# Reading a Basic, Greasy Surface with an Antibody

How does an antibody hold a surface that is strongly basic in one stretch and greasy in the next? Lysines and arginines invite acidic partners, but an acid buried without a good partner is costly. Oily and aromatic patches want close packing, which charge can spoil. A binder here has to do both jobs at once.

The target is a BRCT domain-containing protein from Agaricales, an order of mushrooms. The binder is an antibody Fv, a heavy and a light variable domain. Each verdict on binding is computed, taken from how a structure prediction model scores the interface; the structures are predicted too, and nothing here is measured.

Target sequence: MYLHFGGYKCTPEQIHALFKARGVELVEGWYTVLANRYLSKENLKARLRSYDYEGHHCFLIVTHKTTTDDSIPSRRGVSFEENDHARSIKAEMGLQDVEFVTTAVYV

Starting design, heavy and light chains: VH: QVQLQESGPGLVKPSETLSLTCTVSGGPILQLGYHLGWIRQPPGKGLEWIGSIDYSGYISYNPSLKSRVTISVDTSKNQFSLKMNSMTAADTAVYYCARGQEVDLFDDDLVDVPAFRYWGQGTLVTVSS VL: QSALTQPPSVSGAPGQRVAISCTGSSANTIGDFAVHWYQQLPRTAPKLLIYGTKRRPSGVPDRFSGSQSGTSASLVITGLQPEDEADYFCQSGDIELYAEVFGTGTKVTVL

Numbering runs sequentially along each chain, not by an antibody scheme. On the target, K45, R47, R49 and K65 supply much of the positive charge, with R37 and K41 nearby. W30, V33 and L34 form a greasy patch. In the starting model, the heavy chain's third loop covers the basic stretch, while the light chain sits largely over the greasy one. Each trial changes the parent, meaning the best design so far.

## The heavy chain's third loop over the basic strand

Trial 1. Does an acid serve best opposite an arginine, or will a neutral side chain of similar size do? The mutation is D to N at position 109 of the heavy chain. In the parent, D109 forms a salt bridge with target R47.

Result: the mutant is superior by the score and becomes the parent. N109 hydrogen-bonds to target S40 and R47 and also packs against S40. A likely reason is that a neutral amide suits a serine and an arginine together, while other acids in the loop still supply negative charge.

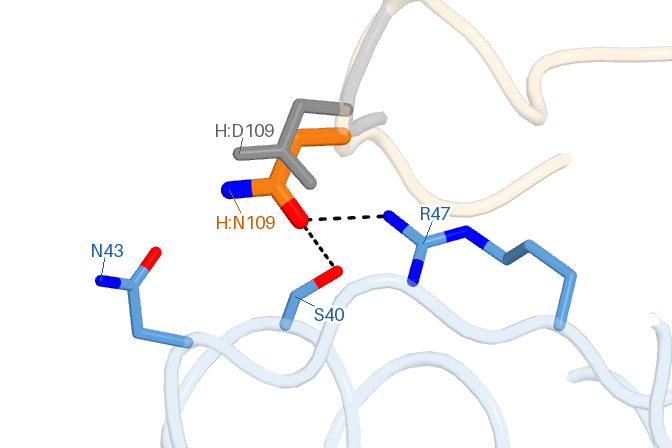
Heavy-chain D109N beside target S40, N43 and R47, with the old side chain in gray, the new one in orange and the target's residues in blue. These views use one predicted model apiece and draw its polar contacts as dashes; the description keeps to bonds found in a majority of the models.

## The heavy chain's second loop

Trial 2. What can a long, positive side chain do at the edge of this site? The mutation is S to R at heavy position 56, where the parent's serine only grazes target H57.

Result: the predicted effect is neutral, and the parent stays. R56 forms a salt bridge with target E28 and packs against H57. Elsewhere, heavy L32 loses its packing on Y51 and heavy S60 its hydrogen bond to W30, so the gains may simply be offset.

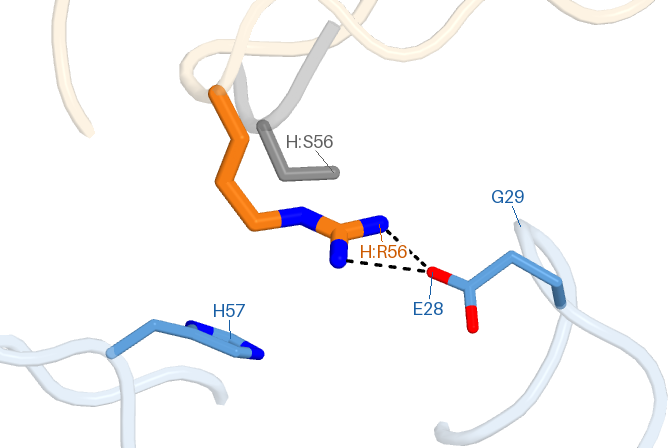
Heavy-chain S56R beside target E28, G29 and H57.

Trial 3. How do four simultaneous changes across two loops fare? On the heavy chain they are D to N at position 54, Y to W at 55 and S to P at 60; on the light chain, I to N at 95. In the parent, D54 brushes target G29, Y55 hydrogen-bonds to S50 and packs on S50 and H57, S60 hydrogen-bonds to W30, and light I95 packs on V33 and L34.

Result: the combination is predicted to be severely damaging, and the parent stays. W55 still packs on S50 and H57 but has no hydrogen bond, P60 merely grazes W30, and N54 finds no lasting contact. Light N95 turns to R37, leaving V33 and L34. Placing a polar side chain by a greasy patch may contribute, but the trial cannot divide the blame.

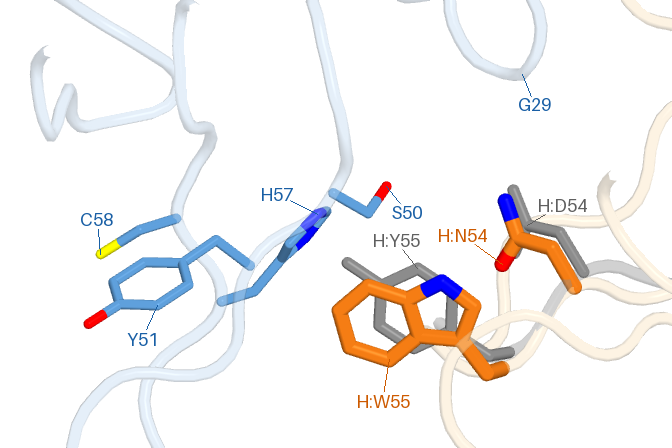
Heavy-chain Y55W and D54N beside target G29, S50, Y51, H57 and C58.

## The heavy chain's first loop

Trial 4. Is an aromatic ring with a hydroxyl a fair exchange for a compact oily side chain? The mutation is L to Y at heavy position 32. The parent's leucine packs on target S50 and Y51.

Result: Y32 is expected to make a weaker binder, so the parent is kept. Locally the contacts look attractive: the tyrosine packs on F5, R49 and V105 and hydrogen-bonds to R49, while heavy E102 gains a salt bridge with R49. Yet heavy Y55 loses H57, and heavy D104 loses L3 and F5. Perhaps the larger side chain disturbs its neighbours.

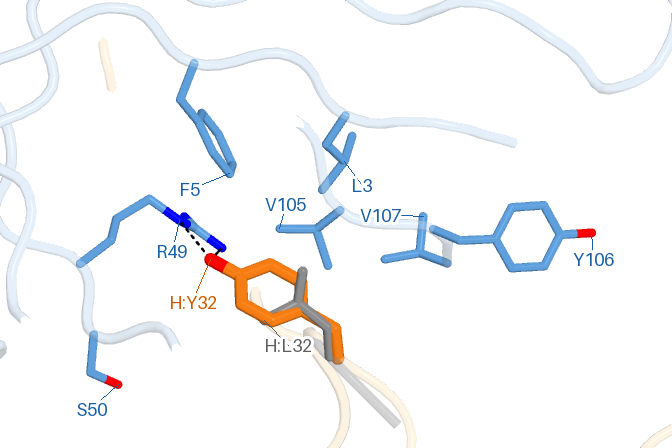
Heavy-chain L32Y, with the old binder laid onto the new pose, beside target L3, F5, R49, S50, V105, Y106 and V107.

Trial 5. What if that tyrosine arrives with three polar companions? The heavy chain takes L to Y at position 32, Y to N at 55 and S to D at 60, and the light chain takes I to H at 95. The old residues touch, in turn, target S50 and Y51; S50 and H57; W30; and V33 and L34.

Result: predicted affinity is far lower, and the parent stands. The model settles on no reliable arrangement, so there are no new contacts to interpret. L32Y alone is already unfavorable, but how the rest of the loss is shared remains open.

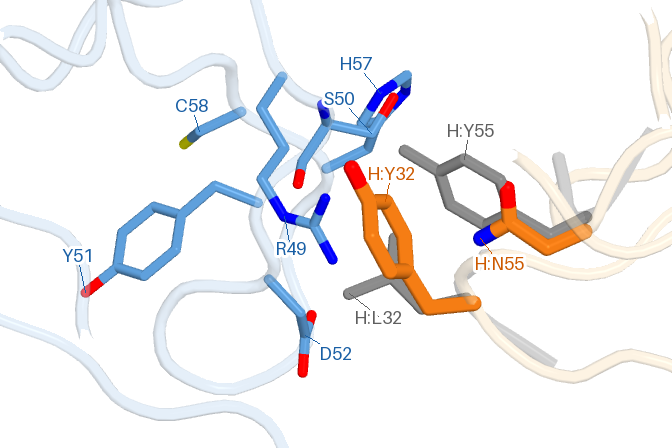
Heavy-chain L32Y and Y55N, with the variant laid onto the earlier design's pose, beside target R49, S50, Y51, D52, H57 and C58.

## Acids and aromatics in the third loop

Trial 6. How much rests on one aspartate? The mutation is D to A at heavy position 104. The parent's D104 packs on target L3, F5 and K65, and forms a salt bridge with K65.

Result: the change is predicted to be severely damaging, and the parent remains. A104 makes no steady contact, and heavy D107 also loses its salt bridge with K65. A new hydrogen bond from the backbone of N109 to S40 does not compensate. The likely cause is lost negative charge beside a lysine.

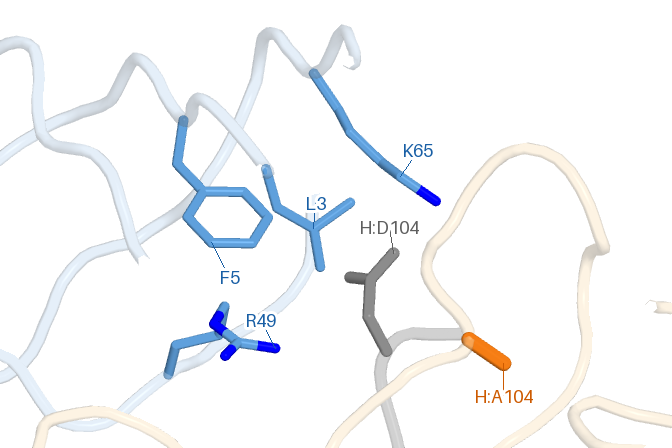
Heavy-chain D104A beside target L3, F5, R49 and K65.

Trial 7. Can aromatic side chains be traded for smaller ones around the site? The heavy chain changes Y to H at position 58, F to T at 106 and L to Y at 110; the light chain changes Y to I at 98. In the parent, Y58 packs on target E28 and G29 and hydrogen-bonds to the backbone of E28. F106 packs broadly on K45, A46, R47, V62, T63 and K65. L110 skims S40 and R47, and light Y98 packs on V27, W30 and L34.

Result: the quadruple mutant is far inferior by the score, leaving the parent in place. H58 keeps E28, and light I98 keeps all three of its partners, but T106 retains only a glancing touch on K65 and Y110 has no steady partner. The loss of phenylalanine's large surface is a plausible contributor, though not an isolated one.

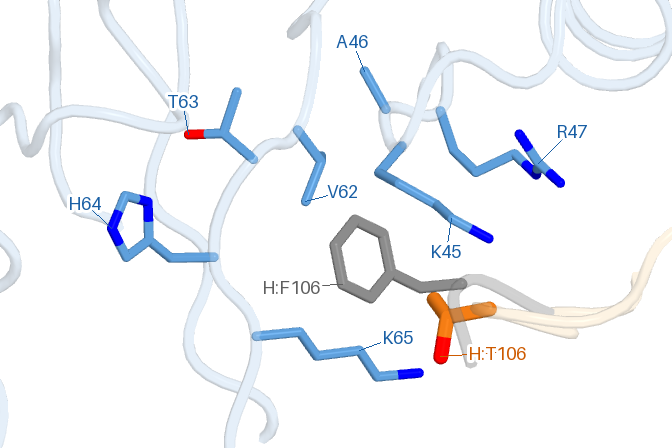
Heavy-chain F106T beside target K45, A46, R47, V62, T63, H64 and K65.

## The light chain's side of the site

Trial 8. What is a single hydrogen bond to an arginine worth? The mutation is N to T at light position 28, where the parent's asparagine hydrogen-bonds to target R37.

Result: the change is predicted to be tolerated, with no real difference from the parent, which stays. T28 makes no steady contact with the target. The hydrogen bond therefore appears to contribute little to the score.

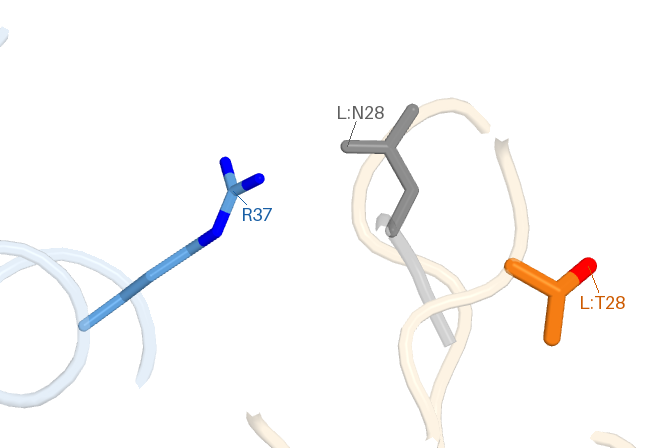
Light-chain N28T beside target R37.

Trial 9. Does the greasy patch have room for a ring? The mutation is I to Y at light position 95, where the isoleucine packs on target V33 and L34.

Result: predicted affinity is essentially unchanged, and the parent is retained. Y95 keeps V33 and L34 and adds R37, while light F33 now packs on W30. Tyrosine is larger but still offers a greasy ring face, which may be why it is accepted.

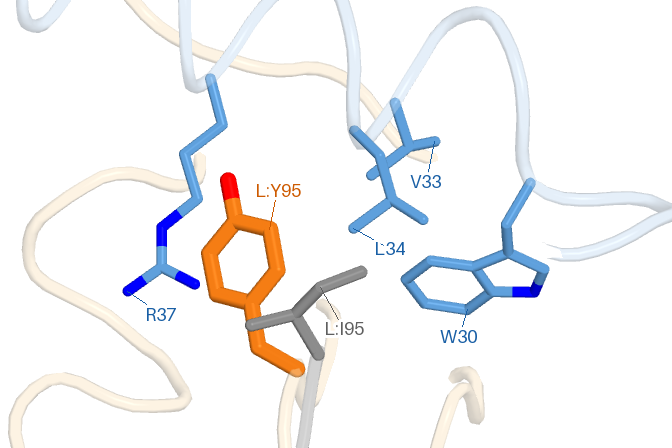
Light-chain I95Y beside target W30, V33, L34 and R37.

Trial 10. What should sit beside a tryptophan: an acid or another aromatic? The mutation is E to W at light position 100. The parent's glutamate scarcely meets target W30.

Result: the mutant is expected to be a stronger binder and becomes the new parent. W100 packs on W30. Its large aromatic surface probably suits that neighbour better than a charged side chain does.

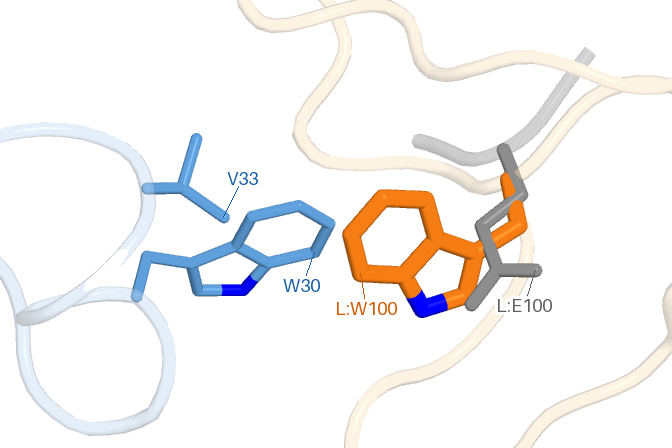
Light-chain E100W beside target W30 and V33.

## The first and second heavy loops together

Trial 11. Can two neighbouring loops be refitted in one step? All four mutations are on the heavy chain: Q to K at position 31, G to Y at 33, Y to H at 55 and S to R at 56. In the parent, Q31 and G33 make no steady contact, Y55 hydrogen-bonds to target D52 and packs on H57, and S56 skims H57.

Result: the predicted effect is positive, and this design becomes the parent. Y33 packs on R49, S50 and V105, and hydrogen-bonds to R49 and to the backbone of S50. R56 packs on H57, while K31 and H55 only graze Y106 and S50. Y33 likely helps by supplying a side chain where glycine has none, but credit belongs to the group. S56R alone, in an earlier parent, is neutral.

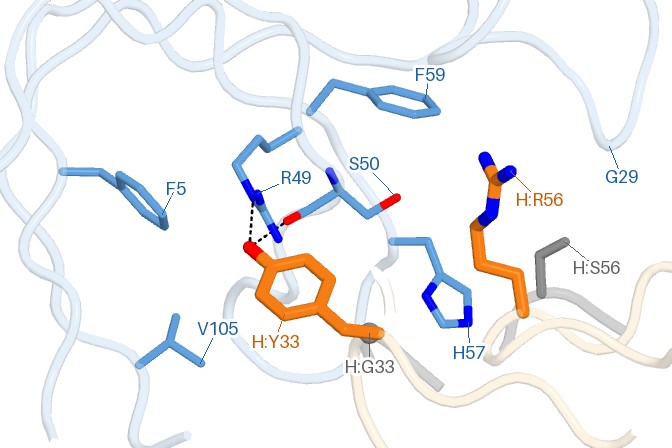
Heavy-chain G33Y and S56R beside target F5, G29, R49, S50, H57, F59 and V105.

## Returning to the loops' tips and edges

Trial 12. How do longer and bulkier side chains fit at the centre? The heavy chain takes D to E at position 107, N to H at 109 and L to Y at 110; the light chain takes I to R at 95. In the parent, D107 forms salt bridges with target K45 and K65. N109 packs on S40, and it hydrogen-bonds to R47 through its side chain and to S40 and R47 through its backbone. L110 reaches R47 through its backbone, and light I95 packs on V33 and L34.

Result: this is predicted to be a far weaker binder, so the parent holds. E107 finds no steady partner, H109 keeps only the backbone bond to S40, and Y110 just skims R47. Light R95 lies against R37, where like charges probably repel. That may be part of the loss; the share of each mutation is unknown.

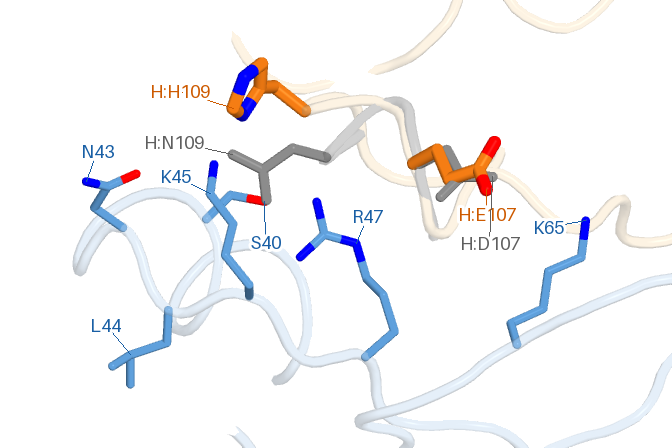
Heavy-chain N109H and D107E beside target S40, N43, L44, K45, R47 and K65.

Trial 13. Does the exact shape of an oily side chain matter? The mutation is I to L at light position 95, again starting from contacts with target V33 and L34.

Result: the two are level by the score, and the parent stays. L95 packs on V33 and L34, and also on W30 and R37. Similar size and greasiness probably explain the tie.

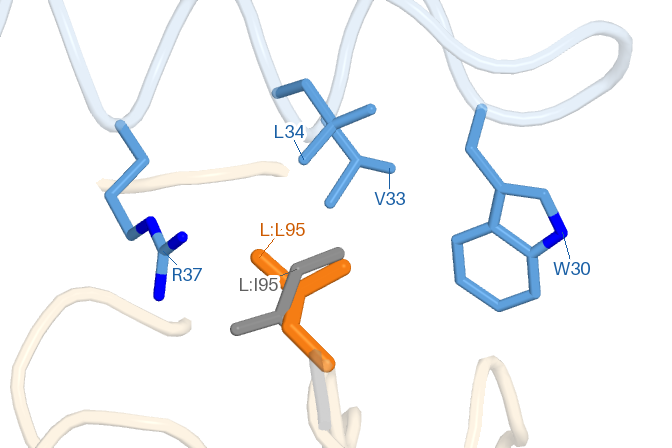
Light-chain I95L beside target W30, V33, L34 and R37.

Trial 14. What does the first loop's tyrosine do when others change with it? The heavy chain takes Y to L at position 33, D to G at 54 and L to E at 110, and the light chain takes A to G at 27. Y33 packs on target R49, S50 and V105, with hydrogen bonds to R49 and the backbone of S50. D54 grazes G29, L110 reaches R47 through its backbone, and light A27 brushes R37.

Result: the predicted effect is strongly negative, and the parent is unchanged. L33 only skims R49, E110 only skims R47, and neither glycine makes steady contact. Leucine's side chain cannot hydrogen-bond as tyrosine's can, a plausible factor among four changes.

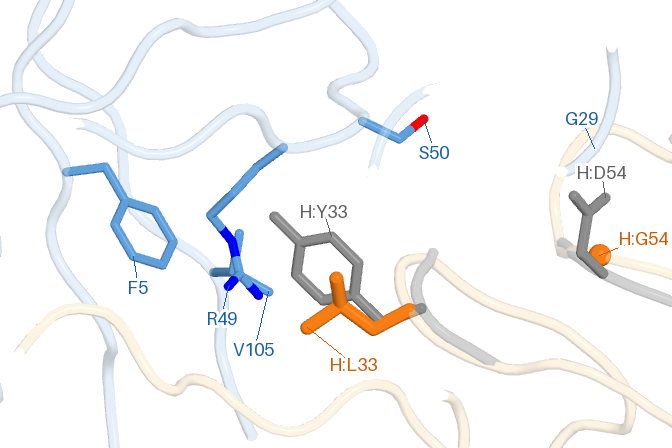
Heavy-chain Y33L and D54G beside target F5, G29, R49, S50 and V105.

Trial 15. Can a residue at the margin of contact be replaced freely? The mutation is D to P at heavy position 112, where the aspartate lightly touches target V33.

Result: it is predicted to be severely damaging, and the parent stays. P112 actually packs on N36, so its own contacts do not explain the drop. Heavy D104 loses L3, and F106 loses K45 and A46, which hints at a disturbed loop.

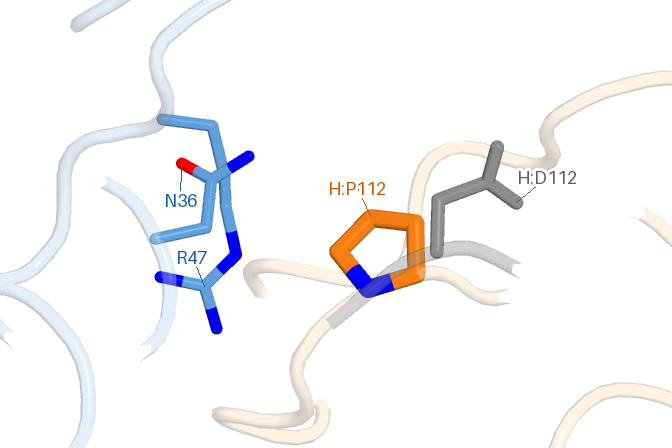
Heavy-chain D112P beside target N36 and R47.

Trial 16. Does the lysine in the first loop matter? The mutation is K to Q at heavy position 31, restoring the starting residue. K31 merely grazes target Y106.

Result: the score barely distinguishes them, and the parent is kept. Q31 grazes Y106 just as lightly. Some neighbouring contacts shift, including the loss of Y33's hydrogen bond to R49, yet the score holds. The lysine seems dispensable.

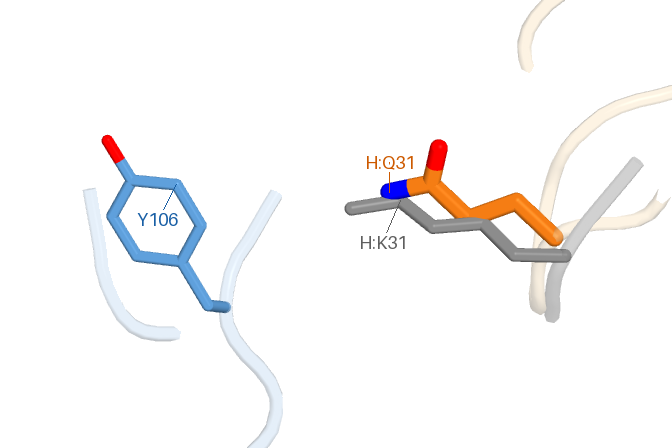
Heavy-chain K31Q beside target Y106.

## The best design

The overall best is the parent set in trial 11. It carries Q31K, G33Y, Y55H, S56R and D109N on the heavy chain and E100W on the light chain, and it is predicted to bind far better than the starting design.

Final design, heavy and light chains: VH: QVQLQESGPGLVKPSETLSLTCTVSGGPILKLYYHLGWIRQPPGKGLEWIGSIDHRGYISYNPSLKSRVTISVDTSKNQFSLKMNSMTAADTAVYYCARGQEVDLFDDNLVDVPAFRYWGQGTLVTVSS VL: QSALTQPPSVSGAPGQRVAISCTGSSANTIGDFAVHWYQQLPRTAPKLLIYGTKRRPSGVPDRFSGSQSGTSASLVITGLQPEDEADYFCQSGDIELYAWVFGTGTKVTVL

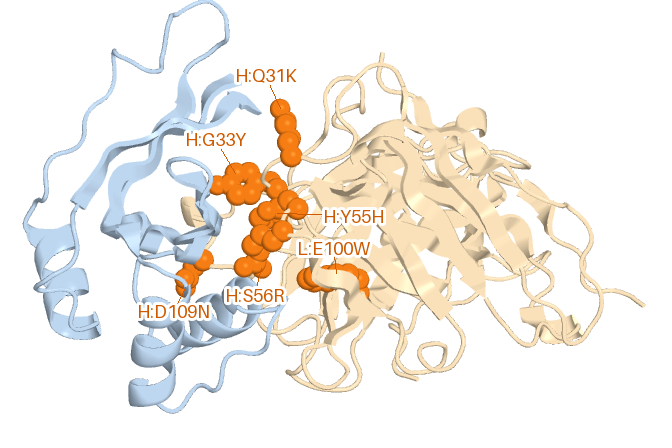
The whole final complex, with the target in pale blue, the binder in pale orange and the side chains that differ from the start as orange spheres.

## What this target wants from a binder

Over the basic strand, the predictions favor a well-placed acid at heavy 104; its removal alone is costly. Heavy D107 also pairs with target lysines, but its replacement is tested only in a group. At heavy 109, neutral asparagine is favored over aspartate, so more negative charge is not always better. Heavy 106 appears to want a large aromatic, though threonine is tried only alongside other changes.

In the first heavy loop, leucine is preferred to tyrosine at 32. Tyrosine at 33 looks valuable, with the caution that both its arrival and its removal come in groups. Positions 31 and 56 seem permissive for the residues tried alone.

Against the greasy patch, light 95 accepts isoleucine, leucine or tyrosine. Asparagine, histidine and arginine there appear only in combinations that do much worse, so polar or positive choices are a risk rather than a proven fault. Tryptophan at light 100 is favored beside target W30, while light 28 tolerates the loss of its hydrogen bond.

The predictions also advise against proline at heavy 112. Even a residue with few contacts of its own can matter to the loop that carries the others.